The target was a YozE SAM-like domain-containing protein, of which the sequence used here may be a single domain.

Target sequence: MGYTIGYKEVIKLKKTPALSFYEWLVLFRGVDRPIGDLAQDALRDPDFPKHKNFEEIRDHLQAKHASQEALKTLDDSYVYYKLDELL

The site was largely helical, combining hydrophobic and aromatic residues with charged ones and adjoining an extended stretch near the N-terminus. The binder was an antibody Fv, numbered sequentially along each chain; residues without a heavy-chain or light-chain label belong to the target. All structures and binding outcomes were computed predictions rather than measurements.

Starting design: VH: EVQLVESGGGVVQPGGSLRLSCVASGFTFDKNLMNWVRQAPGKGLEWVAFVTSGKDKKYYAESVRGRFTISRDDSKNTVFLQMDSLRPEDTAIYYCAKTEEIYIGGFPRLISAHWGQGTLVTVSS VL: QSALTQPASVSGSPGQSITISCTGTTSGSGSFAGLSWYQQHPGKAPKAIIFDANKRPSGISNRFSGSKFGNTASLTISGLQAEDEADYYCAALDVKLFSLFGGGTKVTVL

In silico complex, binder last:
Amino acid sequence: MGYTIGYKEVIKLKKTPALSFYEWLVLFRGVDRPIGDLAQDALRDPDFPKHKNFEEIRDHLQAKHASQEALKTLDDSYVYYKLDELL
Amino acid sequence: EVQLVESGGGVVQPGGSLRLSCVASGFTFDKNLMNWVRQAPGKGLEWVAFVTSGKDKKYYAESVRGRFTISRDDSKNTVFLQMDSLRPEDTAIYYCAKTEEIYIGGFPRLISAHWGQGTLVTVSS
Amino acid sequence: QSALTQPASVSGSPGQSITISCTGTTSGSGSFAGLSWYQQHPGKAPKAIIFDANKRPSGISNRFSGSKFGNTASLTISGLQAEDEADYYCAALDVKLFSLFGGGTKVTVL
Repeated sequence: MGYTIGYKEVIKLKKTPALSFYEWLVLFRGVDRPIGDLAQDALRDPDFPKHKNFEEIRDHLQAKHASQEALKTLDDSYVYYKLDELL
Repeated sequence: EVQLVESGGGVVQPGGSLRLSCVASGFTFDKNLMNWVRQAPGKGLEWVAFVTSGKDKKYYAESVRGRFTISRDDSKNTVFLQMDSLRPEDTAIYYCAKTEEIYIGGFPRLISAHWGQGTLVTVSS
Repeated sequence: QSALTQPASVSGSPGQSITISCTGTTSGSGSFAGLSWYQQHPGKAPKAIIFDANKRPSGISNRFSGSKFGNTASLTISGLQAEDEADYYCAALDVKLFSLFGGGTKVTVL
């Protein structure tokens, strides 16, 4: 009787907790834009630090010799991630 | 039509305080970010602070952190900037700006599309 | 200091095209997410002319165009006119969501 969660309750649960940056990023796989390429690269990287902070993720990409364009895409994507959470 | 009207500027001595107000009209205070941006005489633009609606998150430039407080009263469509411990380098025209969200490809873009005409703050002995 | 570097001035003759650069100083603080350009005439409030690097708000002439290459964004004004004489600022958000403005560029129409 009380075991079914309604649509509005599911929406509240999705906002708390928020997605990690990795979980958010991989939603864009297949998008024909730089964020889609980054998402594919993250999915193909078995060592991607999925639950680390942004600095650690950025250090990881630098250690793997990501291009300047890829690092700029990462920085831009993280700003969008934070704006999506804020808004 | 969006209008932003700043007030509360004036002349104050170092160490003094002022409270700036920005009254908004022509839109609702829902998810819009409100900003203060200043411009010292003959200088460029410098972001000061922003505040979100509904979440009451506040962000400050390092140069004003601990001295300035941004706040809003959504019932009056008004954003405030309380300025304490004022210094001569705070002398500037203070603009209020409404930041709009525009979604492109599922991502929010921010644009400060509407600005007031500014209010002058002079901090001088 | 500004994390976004612009030339202090750029000049051109009526009818020419000019380009204003905006360069990030470090990759961590120089994110170009939401990169925008503002025009400011003397004694007036700034006006947004470009957002998202290359999009124009409603009412902005198509003589204004924006682009981004690597760590540099550019504003191009084609068909330069006397009323284009103004100060121009680039702006972006960094990864901490702090708003950053460039130092500004004075455009002179000769």

## Trial 1: heavy-chain 107

The first trial put leucine in place of heavy-chain Phe107, in CDR-H3. The starting design, which served as the baseline, could not be placed reliably on the target, so the phenylalanine had no assignable contacts. Predicted binding was essentially unchanged. The variant's placement was equally uncertain, and the change was set aside.

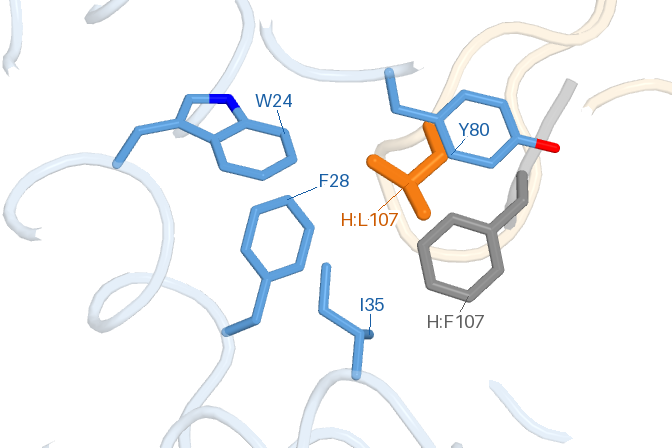
Leucine in place of heavy-chain Phe107, with Trp24, Phe28, Ile35 and Tyr80; close-ups show old side chains in gray, new ones in orange and target residues in blue. Here and below, any dashes link polar atoms that lie close in one sampled model; the description keeps to bonds found in a majority of the models.

## Trial 2: heavy-chain 52 and light-chain 93

Aspartate was introduced in place of heavy-chain Thr52 (CDR-H2), and proline in place of light-chain Leu93 (CDR-L3). Neither original residue had a known partner. The variant ranked worse and was discarded. With still no dependable model of the complex, contacts could not explain the decline.

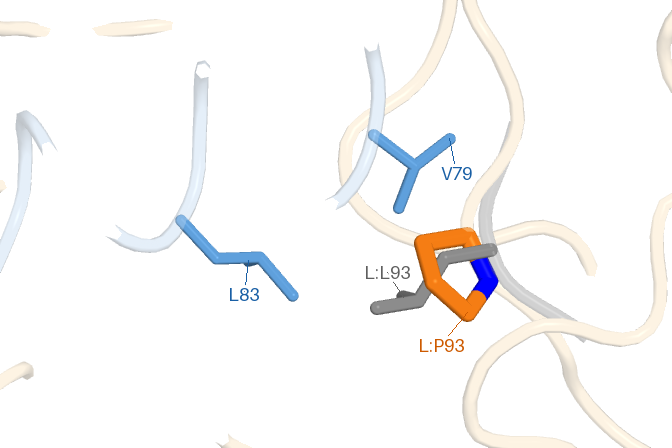
Proline in place of light-chain Leu93, with Val79 and Leu83.

## Trial 3: heavy-chain 101 and 109

CDR-H3 received threonine in place of heavy-chain Glu101 and histidine in place of heavy-chain Arg109, two charged residues without established contacts. Predicted binding was improved, and this design became the baseline. A defined complex emerged, with the threonine against Leu87 and the histidine against Tyr80. Shorter, largely uncharged side chains may have suited these hydrophobic and aromatic neighbours, although neither change was tested alone.

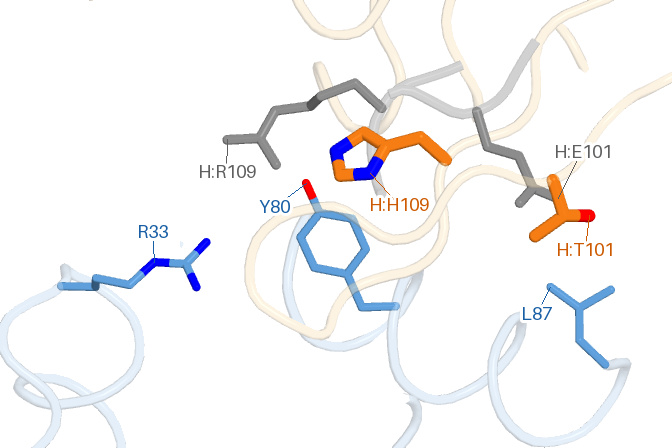
Threonine and histidine in place of heavy-chain Glu101 and Arg109, with Arg33, Tyr80 and Leu87.

## Trial 4: heavy-chain 105 and light-chain 32

This trial combined isoleucine in place of heavy-chain Gly105 (CDR-H3) with proline in place of light-chain Phe32 (CDR-L1). The original residues made backbone hydrogen bonds to Arg33 and Asp76, respectively. The result was a far poorer predicted binder, no longer placed reliably, and was dropped. Proline cannot donate a backbone hydrogen bond, and branched, nonpolar isoleucine might have fitted badly beside Arg33; either could have been responsible.

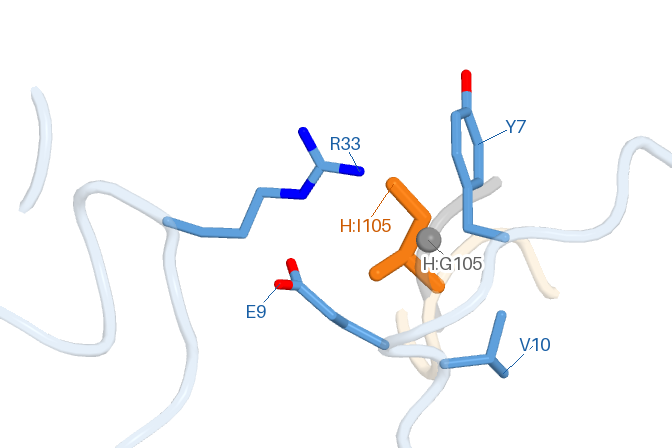
Isoleucine in place of heavy-chain Gly105, with Tyr7, Glu9, Val10 and Arg33.

## Trial 5: light-chain 97

Methionine was tried in place of light-chain Leu97, a CDR-L3 residue resting against Lys82, Leu83 and Leu86. The predicted effect was negative, so leucine stayed. The complex became too uncertain to assign new contacts. Since both residues are hydrophobic, the loss suggested that this patch preferred leucine's compact, branched shape to a longer, more flexible chain.

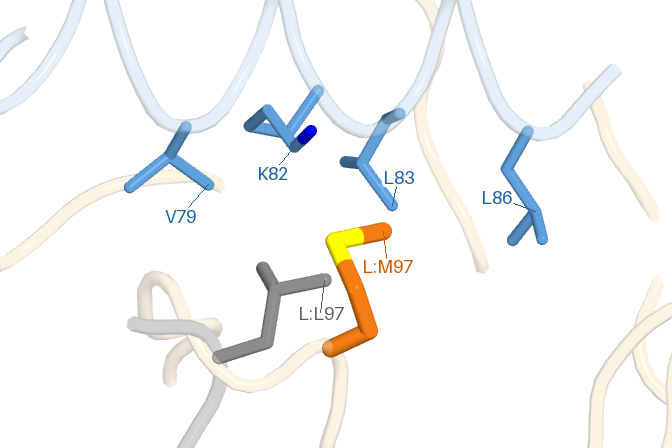
Methionine in place of light-chain Leu97, with Val79, Lys82, Leu83 and Leu86.

## Trial 6: heavy-chain 101 and 103

Serine went in place of heavy-chain Thr101, which touched Leu87, and methionine in place of heavy-chain Tyr103, which lay against Lys12 from the same loop. The variant ranked about level with the baseline and was not kept. Serine still reached Leu87, whereas methionine found no lasting partner. The binder shifted and heavy-chain His109 gained a hydrogen bond to Tyr80, perhaps offsetting the lost contact.

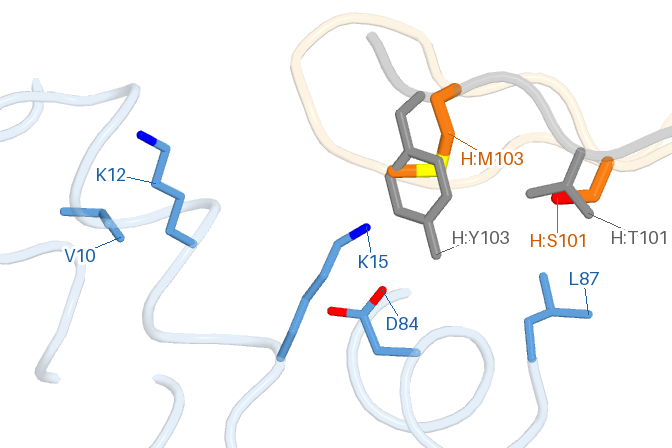
Serine and methionine in place of heavy-chain Thr101 and Tyr103, with Lys12, Asp84 and Leu87.

## Trial 7: light-chain 31 and 33

CDR-L1 was given threonine in place of light-chain Ser31 and proline in place of light-chain Ala33. The serine touched Asp75 and hydrogen-bonded to Asp76, while the alanine sat against Val79 and Tyr80. Predicted binding was reduced, and the pair was rejected.

Proline retained the alanine's contacts and added Asp76, but threonine held none consistently. As the binder moved, light-chain Gly30 and Asn71 lost hydrogen bonds to Lys72, and heavy-chain Phe107 left Trp24. The bulkier pair probably disturbed a close polar fit along the helix.

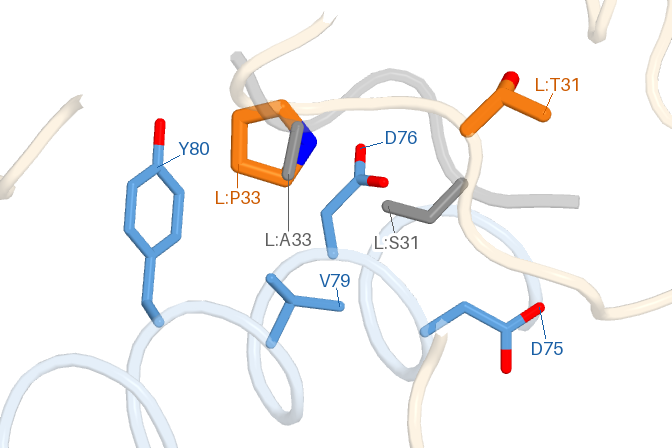
Threonine and proline in place of light-chain Ser31 and Ala33, with Asp75, Asp76, Val79 and Tyr80.

## Trial 8: heavy-chain 103 and 106

The changes were tryptophan in place of heavy-chain Tyr103, which contacted Lys12, and valine in place of heavy-chain Gly106, a CDR-H3 residue that only grazed Val10. Predicted binding stayed about the same, as did the baseline. In a shifted complex, tryptophan met Leu87 and valine met Tyr7 and Phe28. Heavy-chain Gly105 and Phe107 both lost Arg33, however, so the new hydrophobic contacts may merely have replaced old ones.

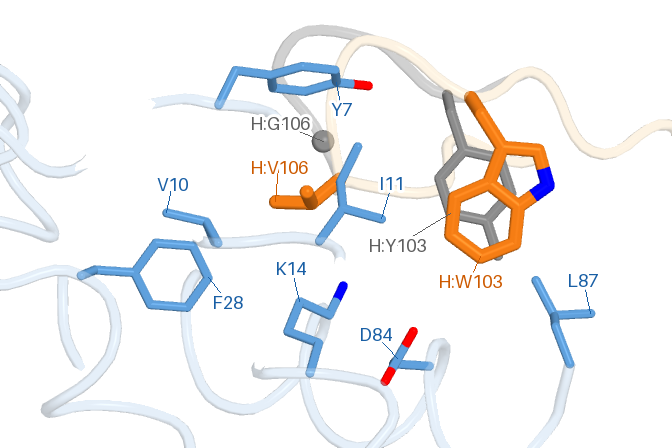
Tryptophan and valine in place of heavy-chain Tyr103 and Gly106, with Tyr7, Phe28 and Leu87.

## Trial 9: heavy-chain 106 and light-chain 30

Glutamate in place of heavy-chain Gly106, marginally in contact with Val10, was paired with proline in place of light-chain Gly30 (CDR-L1), whose backbone hydrogen-bonded to Lys72. The predicted effect was neutral, and neither was adopted. Proline preserved that bond, and glutamate lay against Tyr7 and Ile11. The Arg33 contacts of heavy-chain Gly105 and Phe107 again disappeared, suggesting a similar exchange, while Val79 passed from light-chain Ala33 to light-chain Ser31.

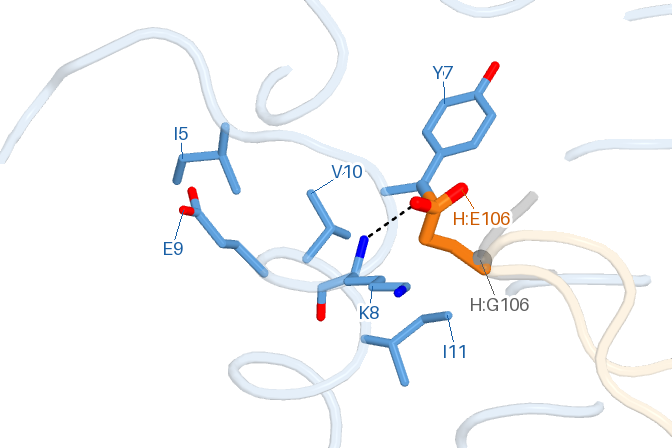
Glutamate in place of heavy-chain Gly106, with Tyr7, Val10 and Ile11.

## Trial 10: heavy-chain 106 and light-chain 34

Tyrosine was set in place of heavy-chain Gly106 and proline in place of light-chain Gly34 (CDR-L1). These glycines only brushed Val10 and Tyr80, respectively. The variant was a comparable predicted binder and was not pursued. Tyrosine reached Tyr7 and Phe28, and proline reached Leu83. A backbone hydrogen bond to Arg58 appeared elsewhere, but those to Arg33 and Lys72 were lost. Heavy-chain position 106 thus seemed to accept varied side chains without net benefit.

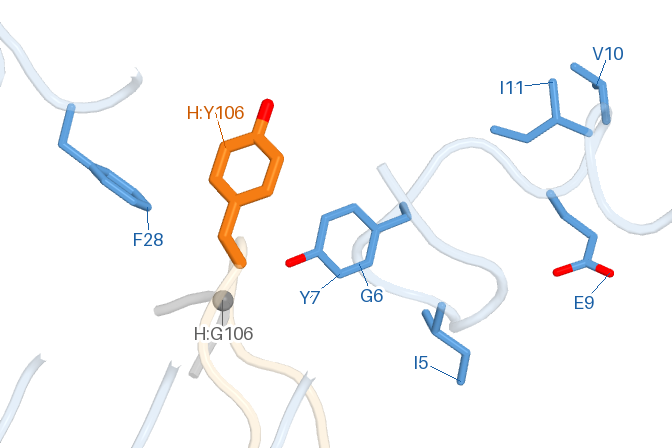
Tyrosine in place of heavy-chain Gly106, with Tyr7, Val10 and Phe28.

## Trial 11: heavy-chain 103 and 108

Leucine was substituted in place of heavy-chain Tyr103, beside Lys12, and glutamate in place of heavy-chain Pro108, which nestled against Tyr80 and Leu83 from CDR-H3. The design ranked far worse and was abandoned; no reliable complex remained. Because position 103 had tolerated other replacements, glutamate was the likelier cause, though it was not isolated. It would have removed a loop-stiffening ring and brought negative charge to a hydrophobic patch near Asp84.

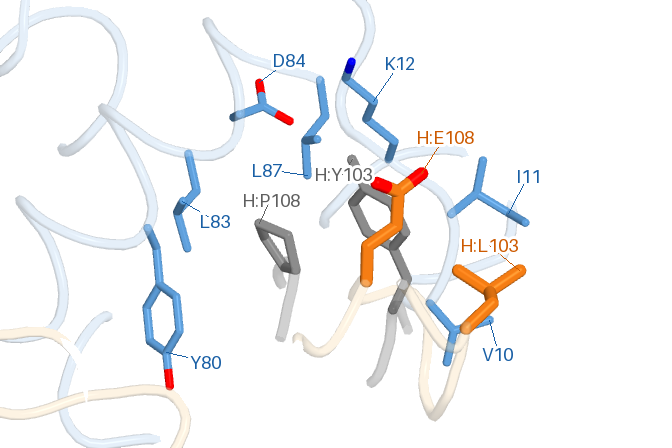
Leucine and glutamate in place of heavy-chain Tyr103 and Pro108, overlaid on the baseline complex with Lys12, Tyr80, Leu83 and Asp84.

## Trial 12: heavy-chain 104 and 107

Valine in place of heavy-chain Ile104, a CDR-H3 residue with no persistent contact, accompanied leucine in place of heavy-chain Phe107, which sat among Trp24, Phe28, Arg33, Ile35 and Tyr80. Predicted binding was greatly improved, giving a new baseline.

Leucine kept the same partners, and valine lightly touched Arg33. Heavy-chain Glu100, Ile111 and Ala113 gained contact with Ile5, while heavy-chain Gly105 lost its bond to Arg33 and light-chain Val95 left Phe54 and Asp75. The smaller side chains may have let the loop settle better. Leucine alone had made no difference in the poorly defined starting design, so the gain arose from valine, the pairing or the altered background.

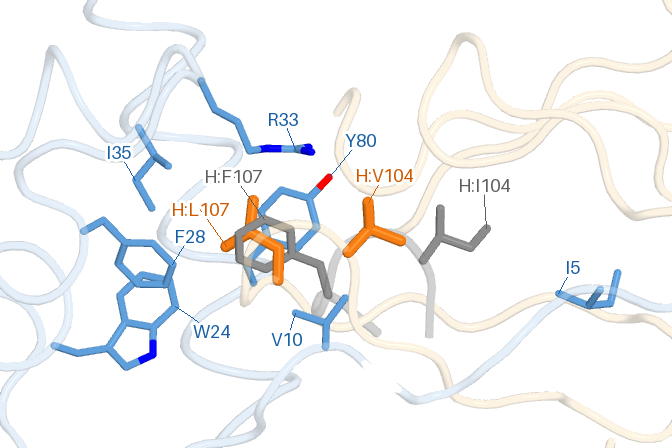
Valine and leucine in place of heavy-chain Ile104 and Phe107, with Trp24, Phe28, Arg33, Ile35 and Tyr80.

## Trial 13: heavy-chain 104 and 108

Isoleucine returned in place of heavy-chain Val104, at the fringe of Arg33, with serine in place of heavy-chain Pro108, now against Tyr80, Leu83 and Asp84. The predicted effect was strongly negative, and the baseline stood.

Isoleucine touched Arg33 just as lightly. Serine kept Leu83 and hydrogen-bonded to Lys12 and Asp84, and heavy-chain His109 bonded to Tyr80. However, heavy-chain Tyr103 lost its hydrogen bond to Asp84, and heavy-chain Thr101 left Leu87. The new bonds may not have compensated for proline's rigidity and nonpolar surface, although the reversal at position 104 could also have contributed.

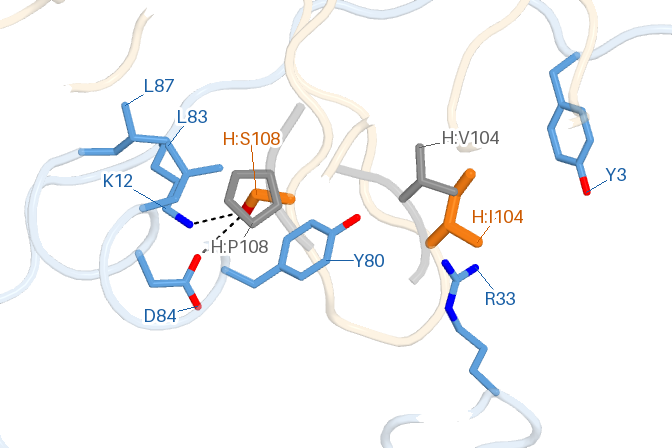
Isoleucine and serine in place of heavy-chain Val104 and Pro108, with Lys12, Arg33, Tyr80, Leu83 and Asp84.

## Trial 14: heavy-chain 105

Aspartate was tested in place of heavy-chain Gly105, which by now only skimmed Phe28, Val31 and Arg33. The change was expected to enhance affinity and entered the baseline. Aspartate lay against Arg33 and formed a salt bridge with it, a charge pairing unavailable to glycine or isoleucine and the probable source of the gain. Heavy-chain His109 also gained contact with Tyr80, while the Ile5 contacts acquired in trial 12 were lost.

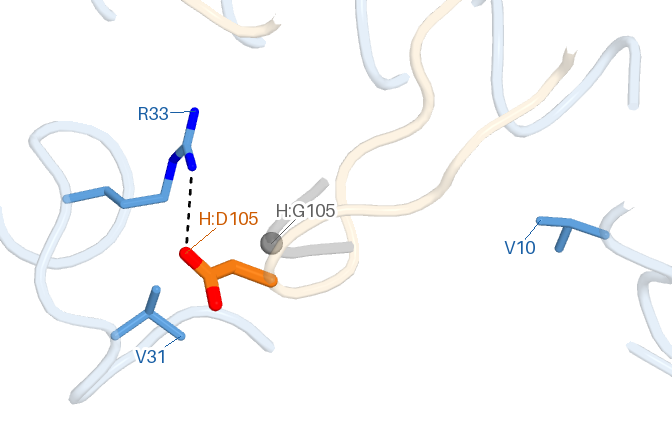
Aspartate in place of heavy-chain Gly105, with Val10, Val31 and Arg33.

## Trial 15: light-chain 28 and 95

Aspartate was introduced in place of light-chain Gly28 (CDR-L1), which faintly contacted Arg58 and Asp75, and serine in place of light-chain Val95 (CDR-L3), which rested on Tyr78. Predicted binding was little changed, so the baseline was retained. This aspartate found no stable partner, and serine made a backbone hydrogen bond to Lys82. Heavy-chain Leu110 took over Leu87 from heavy-chain Tyr103, while light-chain Phe32 left Lys72 and light-chain Leu97 left Leu86. Gains and losses apparently balanced.

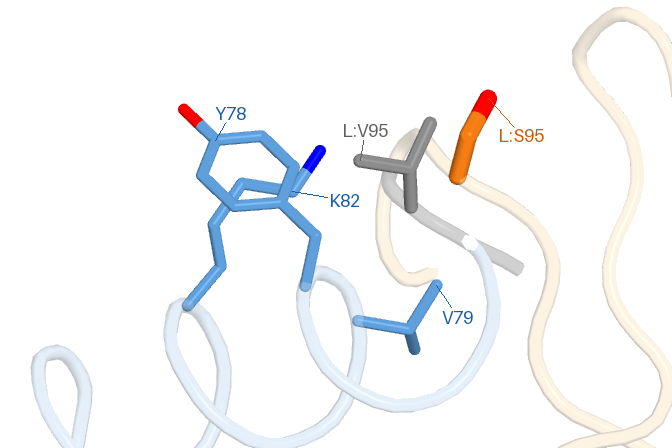
Serine in place of light-chain Val95, with Tyr78, Val79 and Lys82.

## The resulting design

The best design came from trial 14 and carried heavy-chain Thr101, Val104, Asp105, Leu107 and His109, all in CDR-H3. It was a far better predicted binder than the start, with a confidently modelled interface.

Final design: VH: EVQLVESGGGVVQPGGSLRLSCVASGFTFDKNLMNWVRQAPGKGLEWVAFVTSGKDKKYYAESVRGRFTISRDDSKNTVFLQMDSLRPEDTAIYYCAKTETIYVDGLPHLISAHWGQGTLVTVSS VL: QSALTQPASVSGSPGQSITISCTGTTSGSGSFAGLSWYQQHPGKAPKAIIFDANKRPSGISNRFSGSKFGNTASLTISGLQAEDEADYYCAALDVKLFSLFGGGTKVTVL

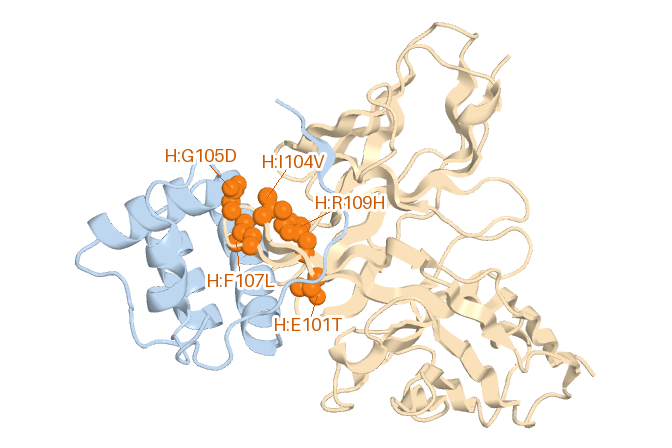
The final complex, with the target in pale blue, the binder in pale orange and side chains differing from the start as orange spheres.

The predictions favored a compact hydrophobic CDR-H3 bordered by specific polar contacts. They supported leucine at heavy-chain 107 among Trp24, Phe28, Ile35 and Tyr80, introduced together with valine at 104, and proline at 108 against Tyr80 and Leu83. Threonine and histidine were jointly preferred to the charged residues at heavy-chain 101 and 109, facing Leu87 and Tyr80. The clearest single gain was aspartate at heavy-chain 105 opposite Arg33, which also paired with light-chain Asp52.

The remainder of the interface favored leucine at light-chain 97 against Lys82, Leu83 and Leu86, and small residues at light-chain 31 and 33, in a loop hydrogen-bonded to Asp76. The predictions argued against methionine at light-chain 97 and, less certainly because the changes were paired, against polar replacements for heavy-chain Pro108, isoleucine at heavy-chain 105 and proline at light-chain 32 or 33. Added bulk at heavy-chain 106 made new contacts but brought no predicted advantage.